# Mutating a nanobody against a Pseudomonas DUF2591 protein

Target, a DUF2591 domain-containing protein from Pseudomonas: MMRYQTVELNDLEGWWLDYVIAGEVCEYGTNVSWRPGGYGADLTISVRKGPWKKFSPSTLWADAGPLIEEFRISLKHFDQGGWEASLESGESFTHHFPLIAAMKVLAMSKDKDGFQIQMYS

Starting nanobody: QVQLVESGGGLVQAGGSLRLSCAASGFDIKYRLMAWYRQAPGKEREWVAAIEGDGGTTKYADSVKGRFTISRDNAKNTVYLQMNSLKPEDTAVYYCYVYVGGDYWGQGTQVTVSA

Computed backbone of the complex, before any changes:
Amino acid sequence: MMRYQTVELNDLEGWWLDYVIAGEVCEYGTNVSWRPGGYGADLTISVRKGPWKKFSPSTLWADAGPLIEEFRISLKHFDQGGWEASLESGESFTHHFPLIAAMKVLAMSKDKDGFQIQMYS
Amino acid sequence: QVQLVESGGGLVQAGGSLRLSCAASGFDIKYRLMAWYRQAPGKEREWVAAIEGDGGTTKYADSVKGRFTISRDNAKNTVYLQMNSLKPEDTAVYYCYVYVGGDYWGQGTQVTVSA
Repeated sequence: MMRYQTVELNDLEGWWLDYVIAGEVCEYGTNVSWRPGGYGADLTISVRKGPWKKFSPSTLWADAGPLIEEFRISLKHFDQGGWEASLESGESFTHHFPLIAAMKVLAMSKDKDGFQIQMYS
Repeated sequence: QVQLVESGGGLVQAGGSLRLSCAASGFDIKYRLMAWYRQAPGKEREWVAAIEGDGGTTKYADSVKGRFTISRDNAKNTVYLQMNSLKPEDTAVYYCYVYVGGDYWGQGTQVTVSA
């Protein structure tokens, strides 16, 4: 039986952020699956019943790049060792890792009080 | 308009404590990396501590680790610096910092630690 935990934007870390991107940002018909792994979970996605692929846009440029292009995410380094990610619609988020900033600003753009994360029990 | 206003500075004896506040307006601190810097007379401004909005991860300069604690209250849109076990070398103007489409600094608050 599936169980969900609601997680606020600021508490989305690691695979939880990638999970939310898969469910909230990726195109309709994207399915997500995860299992326990070395850093919490190994996350995979399937688009419209296509083959399952590893998905880690918060850490892998190959996964983030298409999203950055599609959503026109601007990335700006600043001297305090951080990155600002921003959208044309005006949202922005800063983090010391650029892909986390980028995925956070995408999640932020969904304007939700919290995100549901599927939990197994 | 982005604005940062520091308060809580003052004169304190070595070994004492102070709590600095940085009230932010014009943006939500929970979406930003926030930091404290300090500048002693005749010296470059130096980083002291930083806090991520994301999960509340904190980082500290080696000179203040174990003595200073950065924290935030998102409901009040305010960042704090709790300074314990103060030393004369902590004497400086303390500045709050954020990047929101550009660099923003507060006016600073003077901390003076007497021997």

The site spans target strands (K76, F78, D79, E84, S92 to H95), adjoining loops (Q80, H96) and helical residues (L9, N10, M108). The nanobody's CDR1 lies along S92 to T94, CDR2 meets N10 and the histidines, and CDR3 covers F78 and E84. Numbering is sequential along each chain, not an antibody scheme.

All structures here are modeled, so every binding effect is a prediction, not a measurement. Each step mutates the parent, the best nanobody so far.

## Step 1

Q: Is the R32->K, Y97->W, G101->V variant predicted to bind more tightly than the parent?

A: No, far less tightly, with no reliable binding mode. In the parent, R32 hydrogen-bonds to the target's S92, Y97 rests against its F78 and Q80, and the G101 backbone bonds to its E84. Lysine offers fewer hydrogen-bond donors and the other two add bulk, but the blame cannot be divided.

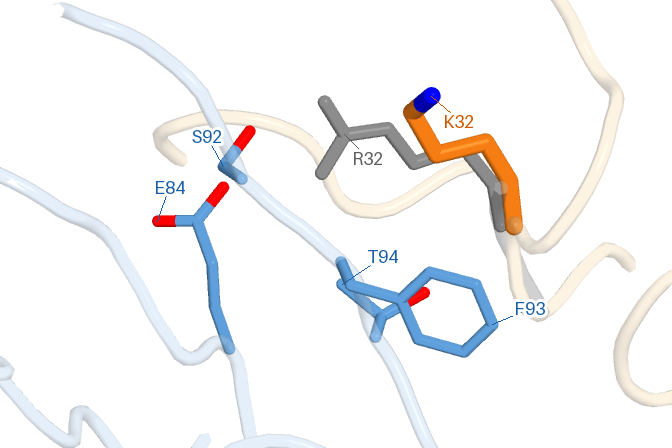
R32->K overlaid on the parent's pose near target S92 and T94, with the old side chain gray, the new one orange and target residues blue. Throughout, dashed lines are the polar contacts of just the one model drawn; the text goes by what most predictions agree on, which may be fewer bonds.

## Step 2

Q: Do Y31->K and Y99->I make the nanobody a weaker binder in the model?

A: Yes, much weaker, and its placement becomes uncertain. Y31 sits against the target's hydrophobic L9, F93 and M108, plausibly a poor home for a charge. Isoleucine may also fall short of target K76, F78 and E84, which Y99 spans.

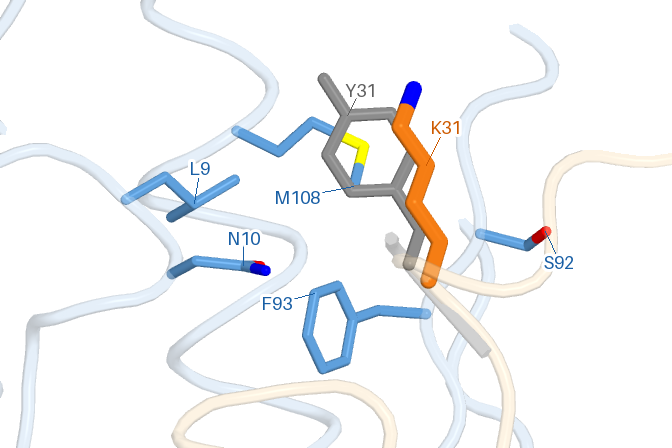
Y31->K beside target L9, F93 and M108.

## Step 3

Q: Are D54->N and Y99->W expected to favor or disfavor binding?

A: They strongly disfavor it, leaving no trustworthy complex. D54 forms a salt bridge with target K104 and a hydrogen bond with target H95. Asparagine removes that charge while tryptophan enlarges position 99, and either could be responsible.

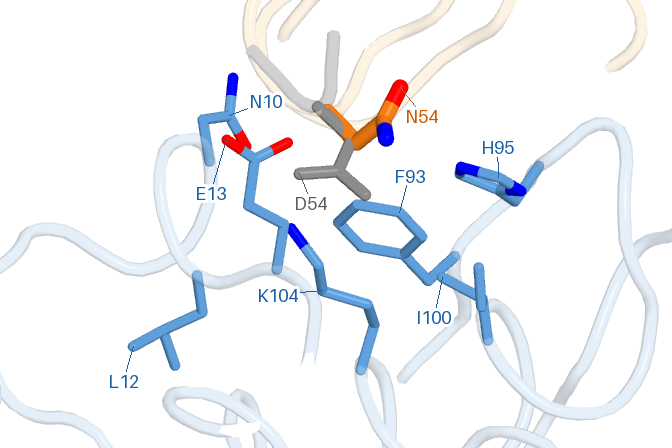
D54->N near target F93, H95 and K104.

## Step 4

Q: Would E52->F, Y97->A and V100->L tighten or loosen the predicted grip?

A: Loosen it greatly, with no dependable docking. Phenylalanine cannot make E52's hydrogen bond to target H96, and alanine removes the ring lying against target F78. V100 only grazes target E84. The individual effects are unresolved.

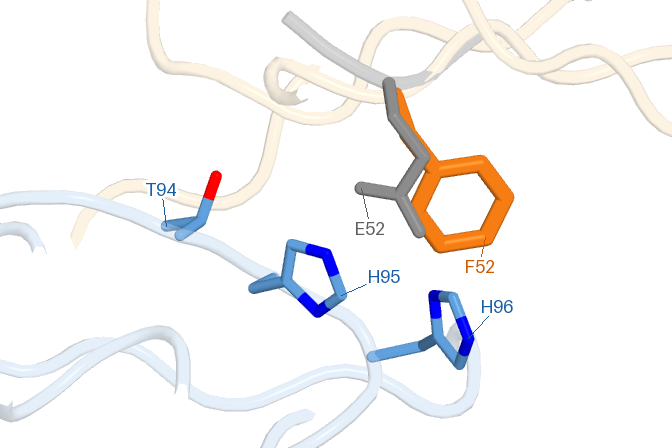
E52->F overlaid on the parent's pose beside target H95 and H96.

## Step 5

Q: If the parent acquires R32->Y and G53->P, which way does predicted binding move?

A: Sharply downward, and no clear arrangement emerges. Tyrosine may not reproduce R32's bonds to target S92. Proline restricts the backbone where G53 hydrogen-bonds to target N10, so it may distort CDR2.

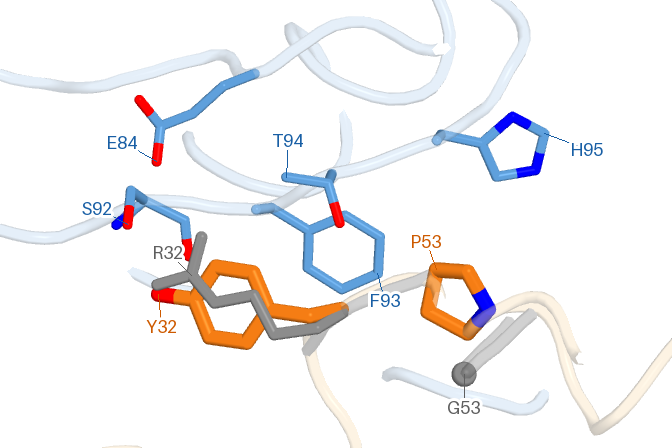
R32->Y and G53->P overlaid on the parent's pose near target S92, F93 and H95.

## Step 6

Q: Does the Y31->A, R32->A, Y99->D variant outperform the parent in modeled binding?

A: No, it badly underperforms and cannot be placed reliably. The alanines strip away side chains that meet target L9, F93, M108 and S92. Aspartate puts a negative charge near the target's E84, a possible further cost.

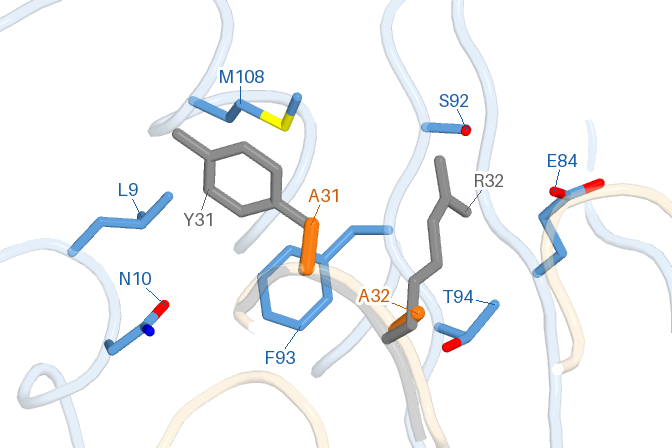
Y31->A and R32->A overlaid on the parent's pose near target L9, S92, F93 and M108.

## Step 7

Q: Is the R32->Y, Y99->N variant expected to bind more tightly than the parent?

A: No, far less tightly, without a credible complex. The arginine that bonds to target S92 is again removed, and asparagine offers less surface to target F78 than Y99 does. Neither mutation is tested alone.

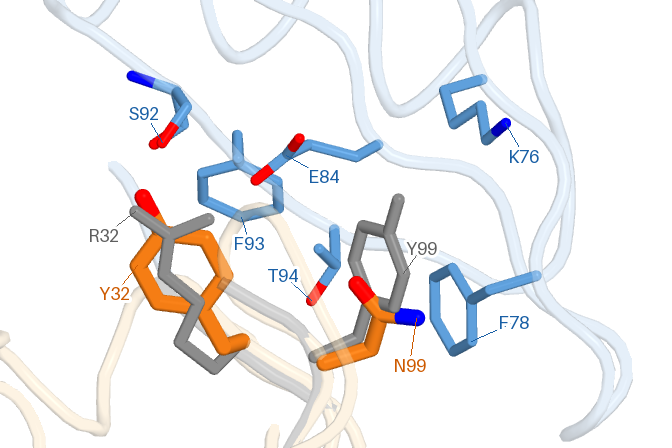
R32->Y and Y99->N overlaid on the parent's pose near target F78, E84 and S92.

## Step 8

Q: Are G53->Y and V100->L predicted to weaken binding?

A: Yes, severely, and the binding mode is unresolved. Since V100 hardly meets the target, the likelier suspect is a large ring replacing the glycine beside target N10, though leucine is not cleared.

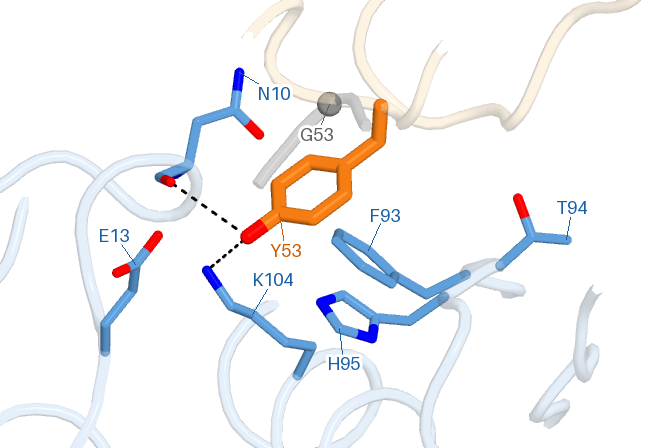
G53->Y near target N10, F93 and H95.

## Step 9

Q: In the model, does Y99->R favor or disfavor binding?

A: It strongly disfavors binding in this parent, giving no dependable placement. A ring lying across target K76, F78 and E84 becomes a flexible, positive chain. That charge could attract E84 or repel K76, and no new contacts are available to explain the result.

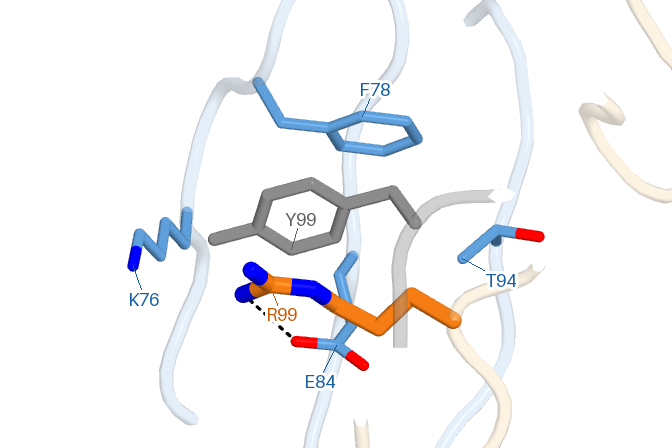
Y99->R near target K76, F78 and E84.

## Step 10

Q: Would L33->G tighten or loosen the modeled grip?

A: Loosen it greatly, leaving the docking uncertain. L33 leans on target H96, and its backbone hydrogen-bonds to target T94. Glycine removes the side chain and probably makes that backbone too flexible.

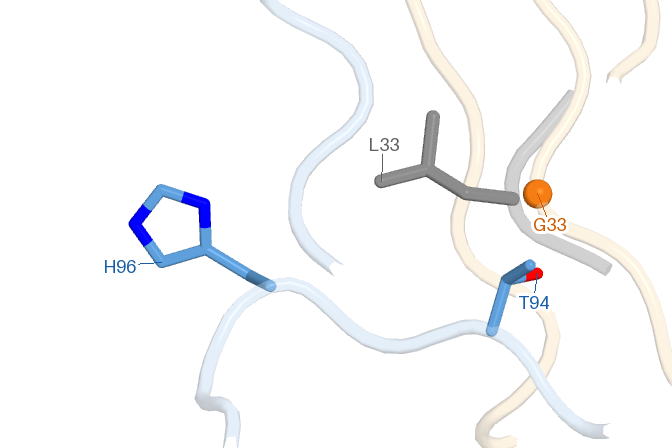
L33->G beside target T94 and H96.

## Step 11

Q: If the parent gains D54->S and V100->S, where does predicted binding go?

A: Upward. S54 still touches target F93 and K104, trading the salt bridge for a hydrogen bond to K104 and losing the bond to target H95. S100 only brushes target E84, as valine did, and the nanobody's R32 gains contact with target T94. The salt bridge thus appears dispensable, though neither serine can take sole credit. This variant becomes the parent.

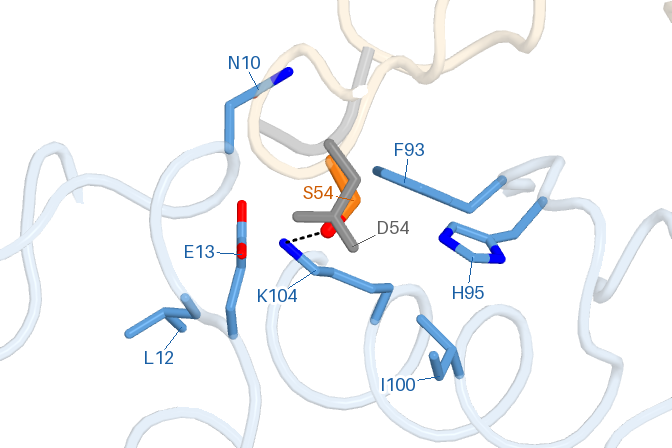
D54->S near target F93, H95 and K104.

## Step 12

Q: Is the Y31->T, E52->N, D103->R variant predicted to outperform the parent?

A: No, it falls far behind and finds no convincing binding mode. Threonine probably cannot cover target L9, F93 and M108 as Y31 does, and asparagine may not preserve E52's bonds to target H96. The charge reversal at 103, on the fringe of target Q80, cannot be judged separately.

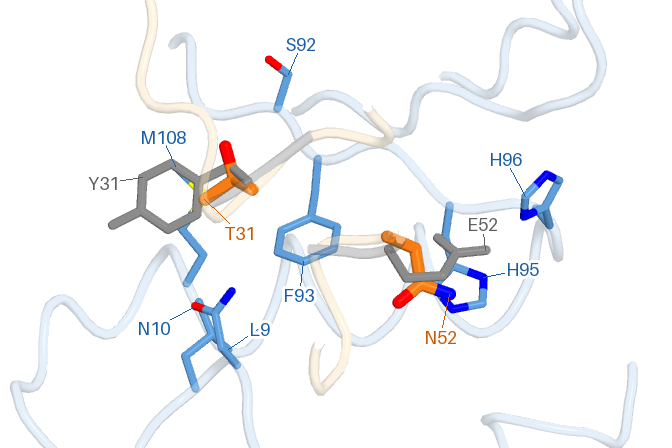
Y31->T and E52->N overlaid on the parent's pose near target L9, F93, H96 and M108.

## Step 13

Q: Does the L33->I variant bind more tightly than the parent in the model?

A: Yes, more tightly. I33 keeps the backbone bond to target T94 and nestles against T94, H95 and H96, where leucine leaned only on H96. Branching close to the backbone suits strand conformations and probably fills this space better. Although the nanobody's S54 no longer rests against target K104, the variant becomes the parent.

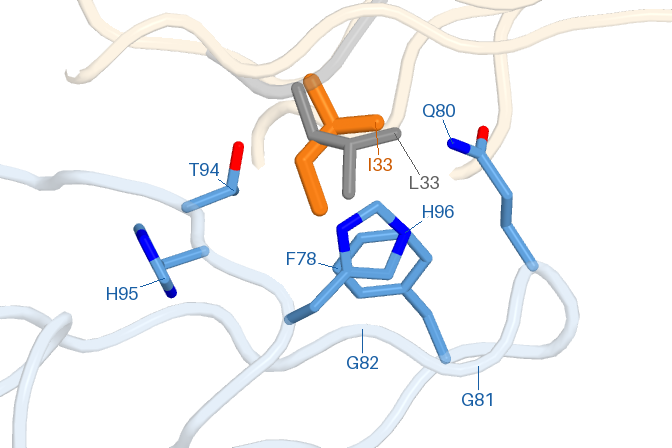
L33->I beside target T94, H95 and H96.

## Step 14

Q: Is Y99->R expected to make this parent a weaker binder?

A: No, binding is about unchanged. R99 keeps tyrosine's contacts with target K76, F78 and E84 and adds a salt bridge to E84, perhaps offset by the nearby positive K76. Elsewhere, the nanobody's W47 replaces Y97 against target Q80, E52 gains a bond to target H95, and R32 loses contact with target T94. The contrast with step 9 shows that this mutation depends on its background. The parent stays.

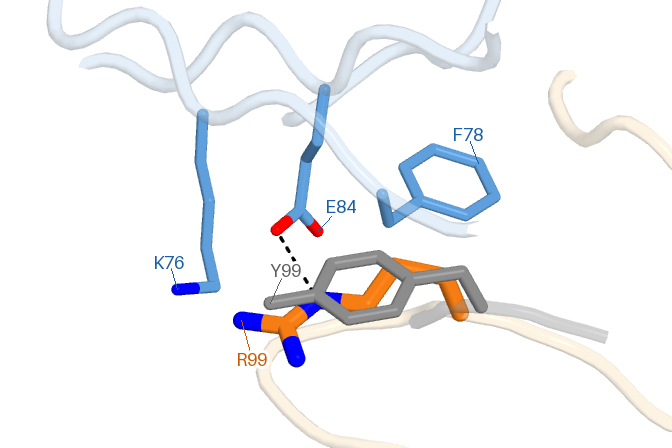
Y99->R beside target K76, F78 and E84.

## Step 15

Q: Do G53->A, Y99->R and S100->N favor or disfavor predicted binding?

A: They favor it. A53 gives up glycine's backbone bond to target N10 and settles against target F93. R99 bridges to target E84, still near K76, and also reaches T94, while N100 skims target E84 and S92.

The nanobody's W47 gains contact with target Q80, but R32, S54 and G55 lose links to target T94, F93 and N10, respectively. Since R99 alone changes little, the gain presumably needs A53, N100 or a combination. All three mutations carry forward.

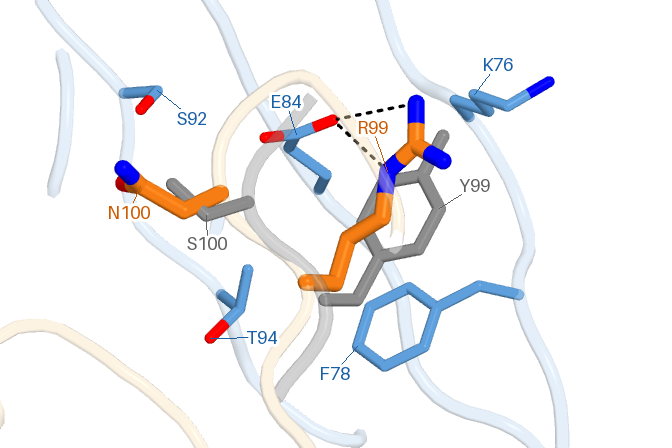
Y99->R and S100->N near target K76, F78, E84, S92 and T94.

## Step 16

Q: Would R99->Q tighten or loosen the computed grip?

A: Loosen it greatly, with no reliable complex. Glutamine is shorter and neutral, so it cannot keep the salt bridge to target E84 and may cover less of F78 and T94. Any relief from target K76's like charge seems insufficient.

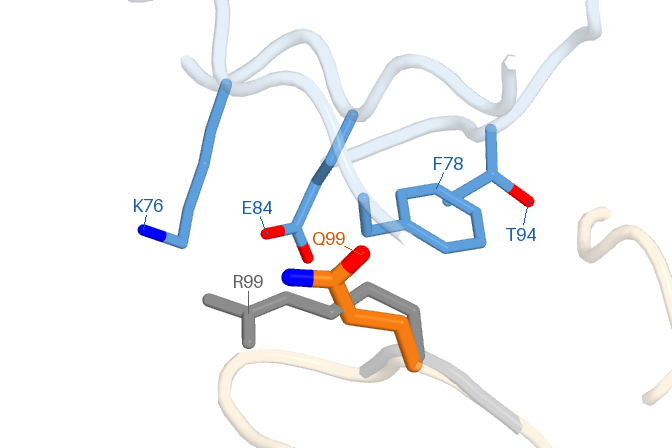
R99->Q overlaid on the parent's pose near target K76, F78 and E84.

## Step 17

Q: If the parent acquires A53->L, which way is binding expected to move?

A: Steeply downward. Leucine touches target F93 just as alanine does, so the contacts do not explain the drop. Crowding is a possibility, consistent with the tyrosine variant in step 8.

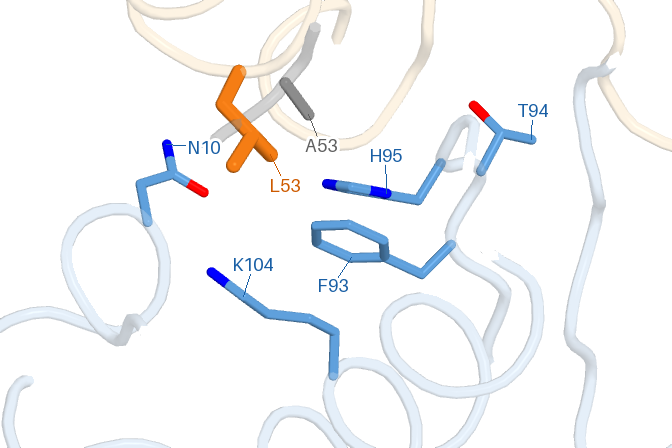
A53->L near target N10, F93 and H95.

## The resulting design

The best design comes from step 15 and carries L33->I, G53->A, D54->S, Y99->R and V100->N. It is predicted to bind far better than the start, with a confidently modeled interface.

Final nanobody: QVQLVESGGGLVQAGGSLRLSCAASGFDIKYRIMAWYRQAPGKEREWVAAIEASGGTTKYADSVKGRFTISRDNAKNTVYLQMNSLKPEDTAVYYCYVRNGGDYWGQGTQVTVSA

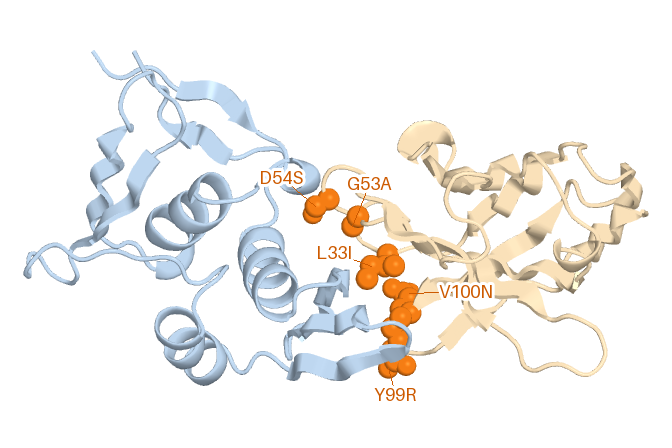
The final complex, with the target pale blue, the nanobody pale orange and side chains that differ from the start as orange spheres.

## What the target wants

The predictions favor a CDR1 whose backbone bonds to target T94 at positions 31 and 33. Y31 covers the target's L9, F93 and M108, R32 bonds to its S92, and I33 fills the space along T94 to H96. Glycine at 33 fares poorly, as does every replacement of Y31 or R32, though those two are only tested in combinations.

In CDR2, the predictions favor keeping E52 for hydrogen bonds to target H96, with small residues at 53 and 54 near target F93. Bulk at 53 is best avoided, and 54 need not be charged.

In CDR3, the favored designs keep Y97 against target F78 and the G101 backbone bonded to target E84. Position 99 appears to need a side chain that spans target K76, F78 and E84: tyrosine, or arginine in a suitable background. Position 100 is peripheral and accepts small polar residues. The predictions discourage shorter side chains at 99 and replacing several of these anchors at once.